# Fitting a minibinder to an arginine-rich face of MraZ

This site on the transcriptional regulator MraZ from Chlorobaculum tepidum is crowded with arginines, interspersed with acidic residues and a little hydrophobic surface. A binder has to pack against long, flexible side chains while compensating polar groups for the water they lose.

Target sequence: MPGFIGREQHSVDEKGRLLIPARFRRRFLLQENDPATGAPSRSPVLYVFKADDGSLELYEPSVWSEKEQQLLKLSDFNPDERLLTTMIYARLDQTELDRSGRIALSREMLDHAGIVKDAVIIGANAKMTVWEPLRLERLLSDNASRFAPLANRYI

Starting minibinder, 66 residues: SEEIRRIAEELAKYLGSIIAALQYLINVFFKMIDEAEEEGSPEARKLIEELIKLLDEADEEKSKFY

Predicted structure:
């Protein structure tokens, strides 16, 4: 089923805002169904990670918290793990989902991804990724022959 | 969302694609929401609620083509 593997292209406006498709917002927000008090709520916050491949990764706080818990298990007495944690948080930011379904992308985030106007959003199960359209197309076309070896190795 | 689809189908005759028509509507709703937010009146806040519903309908209709 290609519904959550597909992509949508949207424009970033002059204030740096990008629409998160309603079908993605509702899926992630439905997974966010408790504060500690049990009241159903929508989180207006997404974490933004500036990934090494030049994409932006968007996480709900609950998904990011699971990654955080793994980091915290290993950091008490290991300086390398503390350094890694520092480098991860240096790449991490957050943004708010406004009531129209847009998030603001800072200039730093846009520059990281090379986004001027158009952005592609790809659903990736527990996260979304945001790409500059030509960078994404080049990544896919440059690596088309690698798909079968990678899939065989890891799937 | 029946009305959004009907309007988009009419616009698609001129724009050449249903996706382009739905994106056009989405952009119109964004502009109207932004202008209403700057105005800030009680009437503008009620309009924003309706525009968000229309935006969501157009957004969901567009997603069906991906």
């Amino acid at each position: 089923m290609p519904g959550f593997i597909g992509r949508e292209q949207h424009s970033v406006d002059e204030k740096g805002r990008l629409l998160i498709p309603a079908r993605f917002r509702r899926r992630f927000l439905l997974q966010e169904n408790d504060p500690a008090t049990g009241a159903p709520s929508r989180s207006p916050v997404l974490y933004v990670f500036k990934a090494d491949d030049g994409s932006l990764e968007l996480y709900e706080p609950s998904v990011w918290s699971e990654k955080e818990q793994q980091l915290l298990k290993l950091s008490d007495f290991n300086p390398d793990e503390r350094l890694l944690t520092t480098m991860i948080y240096a790449r991490l930011d957050q943004t708010e989902l406004d009531r129209s379904g847009r998030i603001a992308l800072s200039r730093e985030m846009l520059d990281h991804a090379g986004i001027v106007k158009d952005a592609v959003i790809i659903g990736a199960n527990a996260k979304m990724t945001v790409w500059e359209p030509l960078r994404l197309e080049r990544l896919l076309s440059d690596n088309a022959s690698r798909f079968a070896p990678l899939a065989n190795r890891y799937i | 969302s029946e009305e959004i689809r009907r309007i988009a189908e009419e616009l698609a005759k001129y724009l050449g694609s249903i996706i382009a028509a739905l994106q056009y509507l989405i952009n119109v709703f964004f502009k109207m929401i932004d202008e209403a937010e700057e105005e800030g009146s009680p009437e503008a806040r009620k309009l924003i609620e309706e525009l968000i519903k229309l935006l969501d309908e157009a957004d969901e209709e567009k997603s069906k083509f991906y």

All structures here are computed, and each outcome reflects a prediction about the interface rather than a measured affinity.

In the starting model, binder helix 2 lies against target R17, L19 and R102. Helix 3 runs from target R99, past the helix bearing A22, R25 and R26, to the strand from R7 to H10. Each step modifies the best design so far.

## Around target L19 and the R99 loop

Step 1 makes F30->L in binder helix 2, and predicted affinity is higher. The phenylalanine packs against target L19, S100 and R102, while leucine keeps only R102. A smaller, more flexible hydrophobic group may settle more easily here, although the contacts alone do not explain the gain. L30 is carried forward.

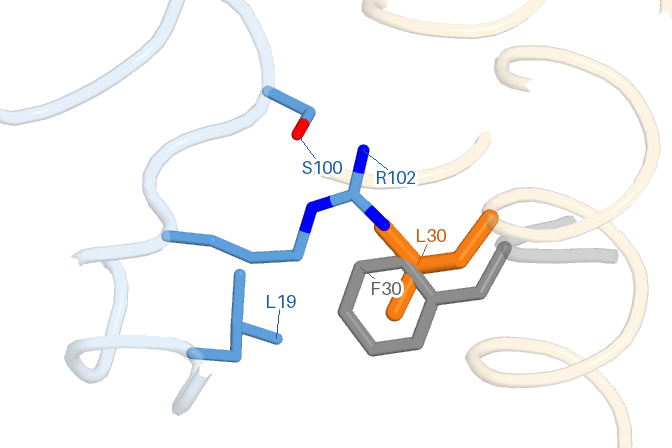
F30->L, with the old side chain in gray, the new one in orange, and target L19, S100 and R102 in blue. Only one of the repeated predictions is pictured each time, with dashes for its possible hydrogen bonds; the description keeps to bonds found in a majority of the models.

Step 2, I52->F in helix 3, is predicted to weaken binding greatly. Isoleucine rests against target R99, whereas the variant cannot be placed reliably on the target. The rigid ring may need more room than this loop allows, and I52 stays.

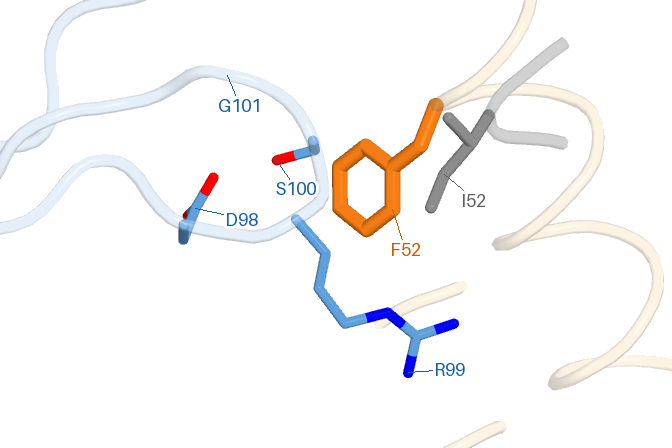
I52->F overlaid on the earlier pose, beside target D98, R99, S100 and G101.

With I33->F in helix 2, step 3 is expected to give a much weaker binder. The isoleucine contacts target S100, and with phenylalanine no convincing complex forms. Aromatic bulk seems a poor match for this side of the loop too. I33 is retained.

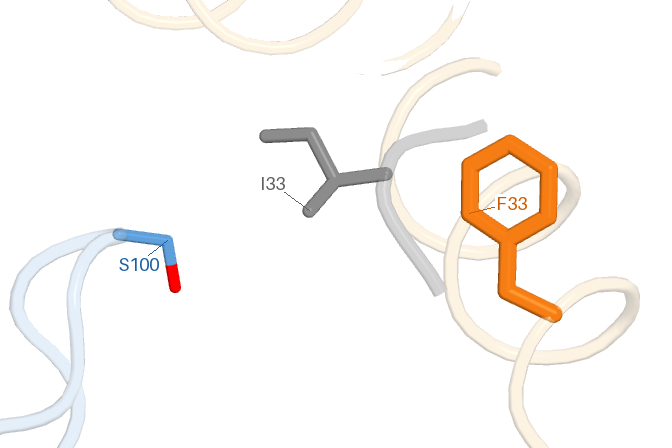
I33->F overlaid on the earlier pose, beside target S100.

Step 4 combines I48->A, L55->R and K62->A in helix 3, and predicted affinity is far lower. Beforehand, I48 meets target R99, L55 covers target L19 and S100, and K62 hydrogen-bonds to the backbone of target Q9. Afterward, the binding mode is uncertain. Lost packing or a new positive charge among arginines could contribute, but the changes cannot be separated. None is kept.

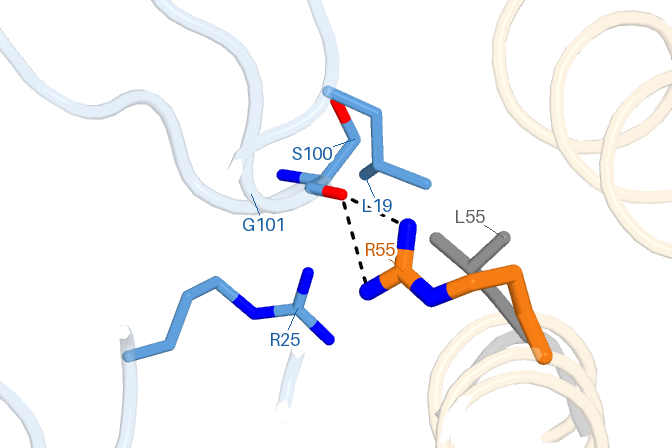
L55->R with target L19, R25, S100 and G101.

## The charged contacts and their neighbors

Step 5 introduces E60->D in helix 3, and the design is predicted to bind more tightly. Both residues form a salt bridge with target R26. Aspartate is one methylene shorter, so it may give up less freedom in making the same pair. D60 is adopted.

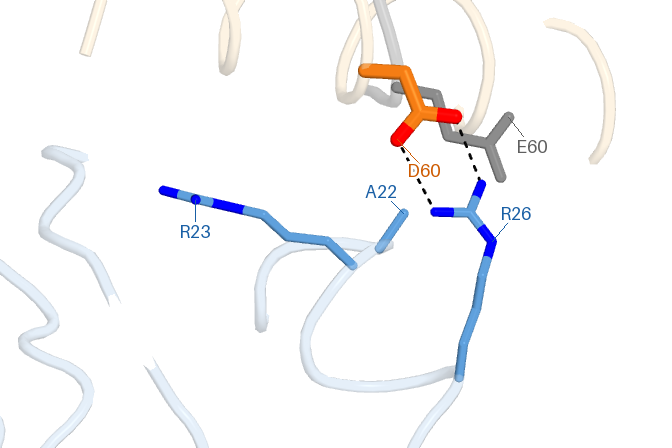
E60->D with target A22, R23 and R26.

In step 6, E37->K, D60->I and K62->L are together predicted to be strongly deleterious. E37 only grazes target R99, while D60 pairs with target R26 and K62 bonds to the target Q9 backbone. The variant has no dependable placement. Removing two acids opposite a basic surface is a plausible cause, though no single change is isolated. All three are dropped.

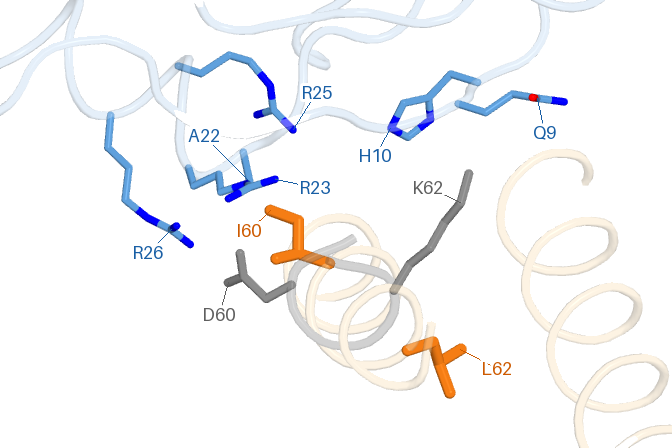
D60->I and K62->L overlaid on the earlier pose, near target Q9, H10, R25 and R26.

Step 7 tries K62->Y alone, and predicted affinity is much lower. Lysine's hydrogen bond to the target Q9 backbone belongs to a well-defined complex, but the tyrosine variant is modelled too uncertainly to show what goes wrong. The change is set aside.

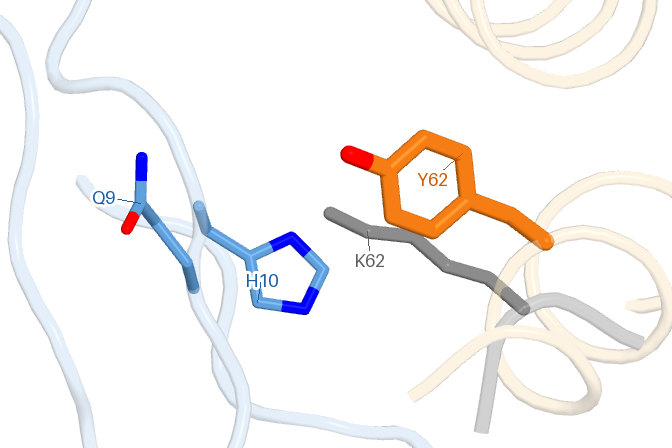
K62->Y overlaid on the earlier pose, beside target Q9 and H10.

Step 8, D59->L in helix 3, is predicted to weaken binding sharply. Despite lying near the like-charged target E8, aspartate fits against target P21 and A22, hydrogen-bonds to the A22 backbone and pairs with R25. The leucine variant finds no clear position, perhaps because it covers a backbone group without offering a hydrogen bond. D59 remains.

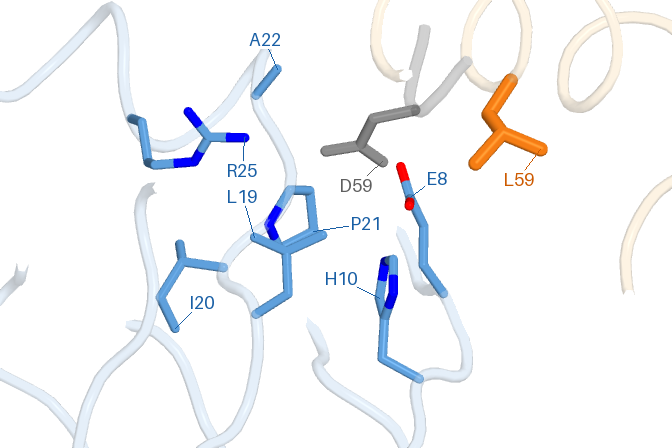
D59->L overlaid on the earlier pose, near target E8, P21, A22 and R25.

Step 9 brings L30->N, D34->W and L55->S, and the result is expected to be a far weaker binder. Previously, L30 leans on target R102, L55 on target L19 and S100, and D34 forms salt bridges with target R17 and R102, close to D13. No trustworthy complex emerges. The set probably inverts the local pattern of polar and hydrophobic groups, though each change's share is unknown. It is discarded.

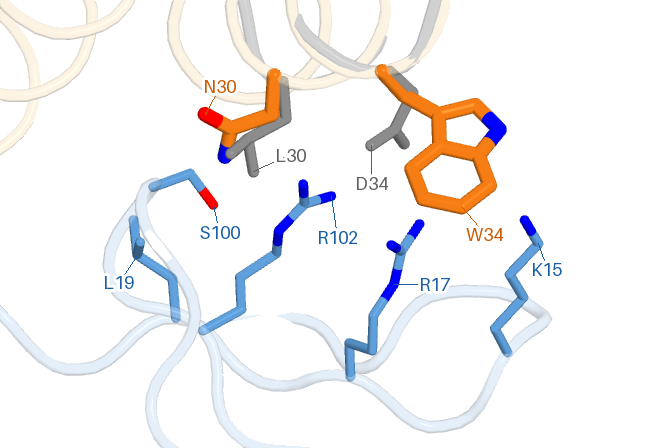
D34->W and L30->N overlaid on the earlier pose, near target R17, L19, S100 and R102.

## The target strand around H10 and the interface rim

Step 10 makes Q23->N in helix 2, which is predicted to be beneficial. Glutamine brushes target Q9 and H10, while asparagine has no lasting target contact. Elsewhere, binder D59 gains a hydrogen bond to target H10 and binder K62 gains packing against it. The benefit may therefore be indirect, with the shorter amide letting other residues settle around the histidine. N23 is carried forward.

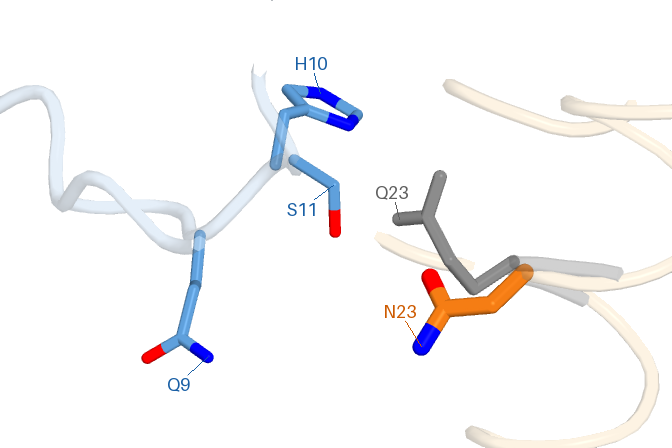
Q23->N with target Q9, H10 and S11.

Step 11 applies K62->Y with N23 present, and the variant is predicted to bind much more weakly. Lysine now packs against and hydrogen-bonds to target H10, as well as bonding to the Q9 backbone. The tyrosine design again lacks a reliable placement, leaving the cause unresolved. The best design so far is unchanged.

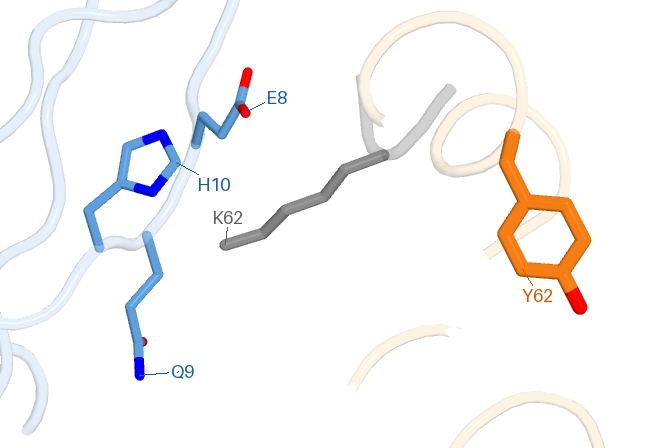
K62->Y overlaid on the earlier pose, beside target E8, Q9 and H10.

Step 12, I48->V in helix 3, is predicted to be neutral. Isoleucine lies against target R99, which the shorter valine scarcely reaches. Close packing from this position appears to add little. I48 stays.

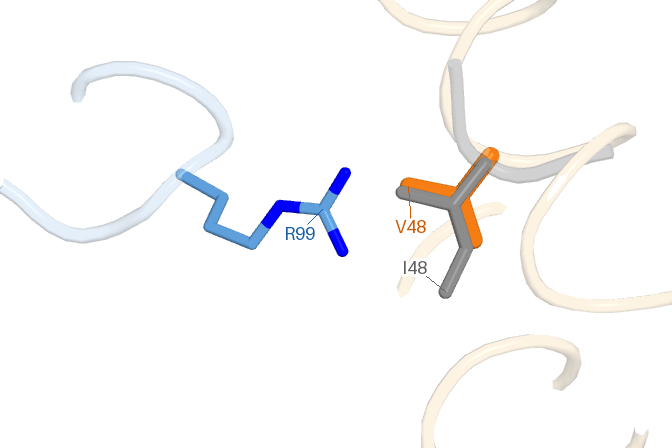
I48->V with target R99.

In step 13, F65->L near the binder's C terminus leaves predicted affinity about the same. Neither side chain consistently touches the target, which probably explains the tolerance. Binder Y66 gains a hydrogen bond to the target Q9 backbone without evident benefit, and F65 is retained.

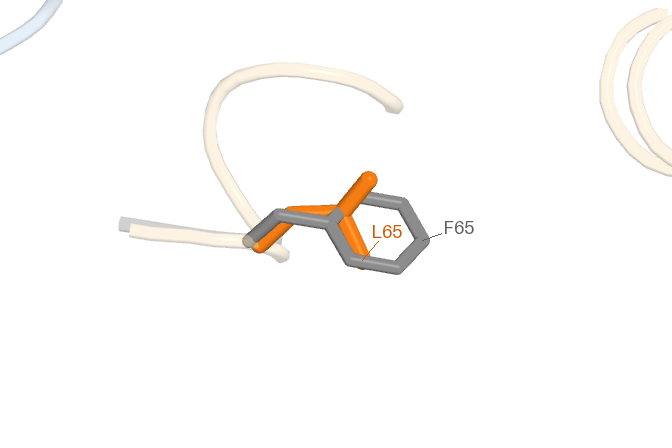
F65->L, with no target residue close enough to be drawn.

Step 14 makes D59->S, with essentially no change in predicted binding. Serine preserves the hydrogen bond to the target A22 backbone, but gives up the H10 hydrogen bond, the R25 salt bridge and packing against P21 and A22. Relief of repulsion from target E8, and a new hydrogen bond from binder S63 to target R23, may compensate. The comparison with leucine suggests that the backbone bond matters most. D59 stays.

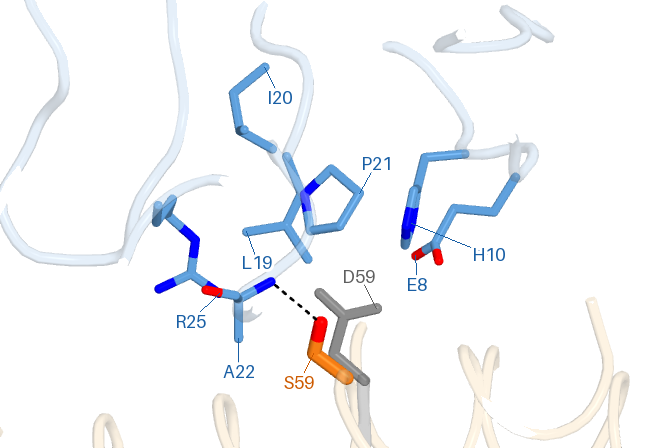
D59->S with target E8, H10, P21, A22 and R25.

Step 15 joins I26->A, K64->E and Y66->F, and predicted affinity is far lower. Originally, I26 lightly contacts target H10 and L19, K64 has no steady target partner, and Y66 lies on target R7 and E8. The variant's position is unresolved, and these modest contacts do not explain so large a loss or single out a change. None is adopted.

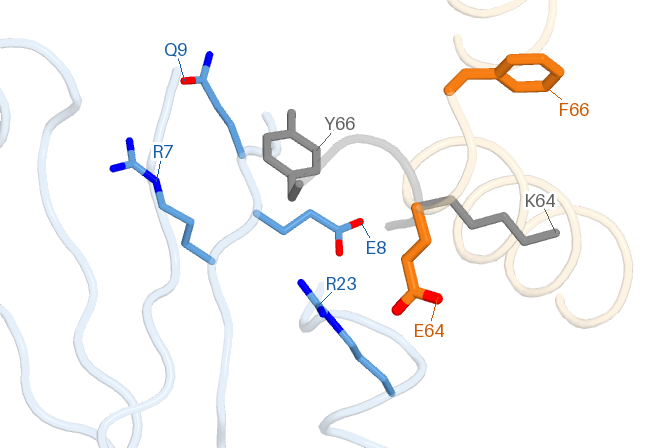
Y66->F and K64->E overlaid on the earlier pose, near target R7, E8, Q9 and R23.

With D59->W, step 16 is expected to yield a much weaker binder. Aspartate's network with target H10, P21, A22 and R25 gives way to an ill-defined complex. The indole is probably too large and, like leucine, cannot accept a backbone hydrogen bond as aspartate and serine can. D59 is kept.

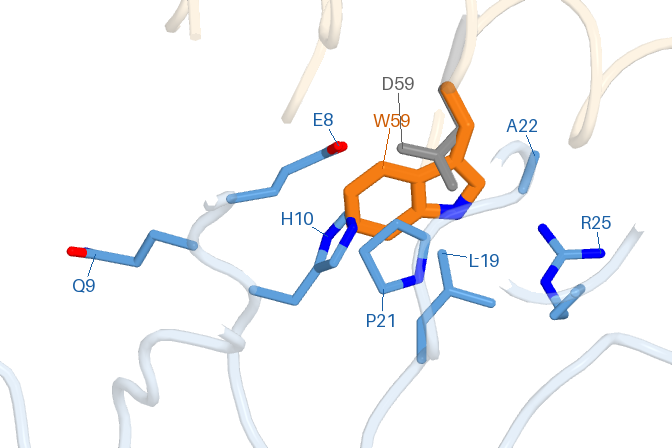
D59->W overlaid on the earlier pose, near target H10, P21, A22 and R25.

Step 17 combines A20->E in helix 2, S41->T in a loop and K62->Y, and is predicted to strengthen binding. Positions 20 and 41 make no steady target contact before or after. Tyrosine keeps lysine's bond to the target Q9 backbone and its packing against H10, loses the H10 hydrogen bond, and adds packing against E8. Binder I26 now rests on target H10 and binder S63 bonds to target R23, while binder D59 loses its contacts with target P21 and R25.

Since K62->Y alone is twice predicted to be strongly deleterious, one or both accompanying changes seem to alter how it is accommodated. The contacts do not show how. All three are kept.

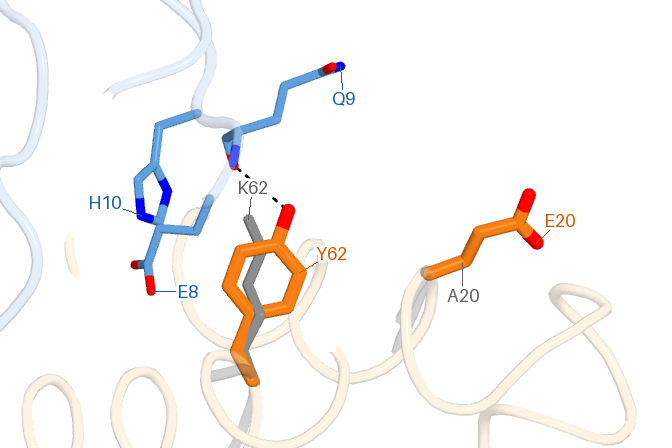
K62->Y and A20->E with target E8, Q9 and H10.

## The interface as a whole

The best design overall comes from step 17: SEEIRRIAEELAKYLGSIIEALNYLINVFLKMIDEAEEEGTPEARKLIEELIKLLDEADDEYSKFY

It carries A20->E, Q23->N, F30->L, S41->T, E60->D and K62->Y. Its interface is modelled confidently, and its predicted affinity is far higher than that of the starting design.

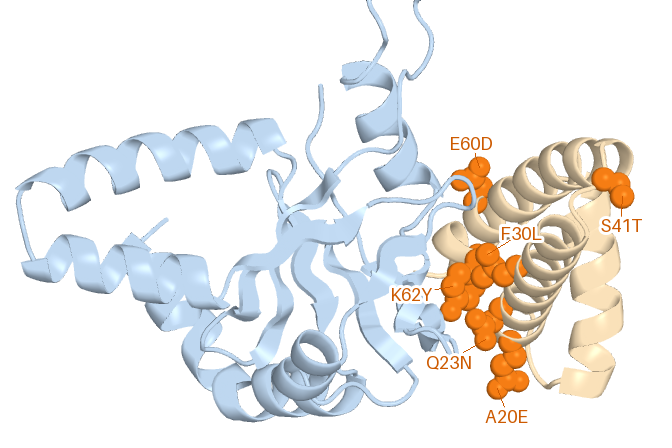
The final complex, with the target in pale blue, the binder in pale orange and side chains that differ from the start as orange spheres.

The predictions favor aliphatic packing flanked by acids. Binder L30, I33, I48, I52 and L55 cover target L19, R99, S100 and R102. Binder D34 pairs with target R17 and R102, E37 with target R99, D56 with target R25, and D60, preferred over glutamate, with target R26. Several of these roles rest on modelled contacts rather than isolated changes.

Binder position 59 suits a small hydrogen-bond acceptor, aspartate or serine, facing the target A22 backbone. Binder I26, Y62, S63 and Y66 line the target strand from R7 to H10, with the shorter amide favored at nearby position 23. Tyrosine at 62 is favored only in the design that also carries E20 and T41.

The predictions argue against phenylalanine at binder positions 33 and 52, and more mildly at 30, and against large hydrophobic residues at 59. Less certainly, because the changes come in groups, they also disfavor removing the acids at 34 and 60 or making positions 30 and 55 polar.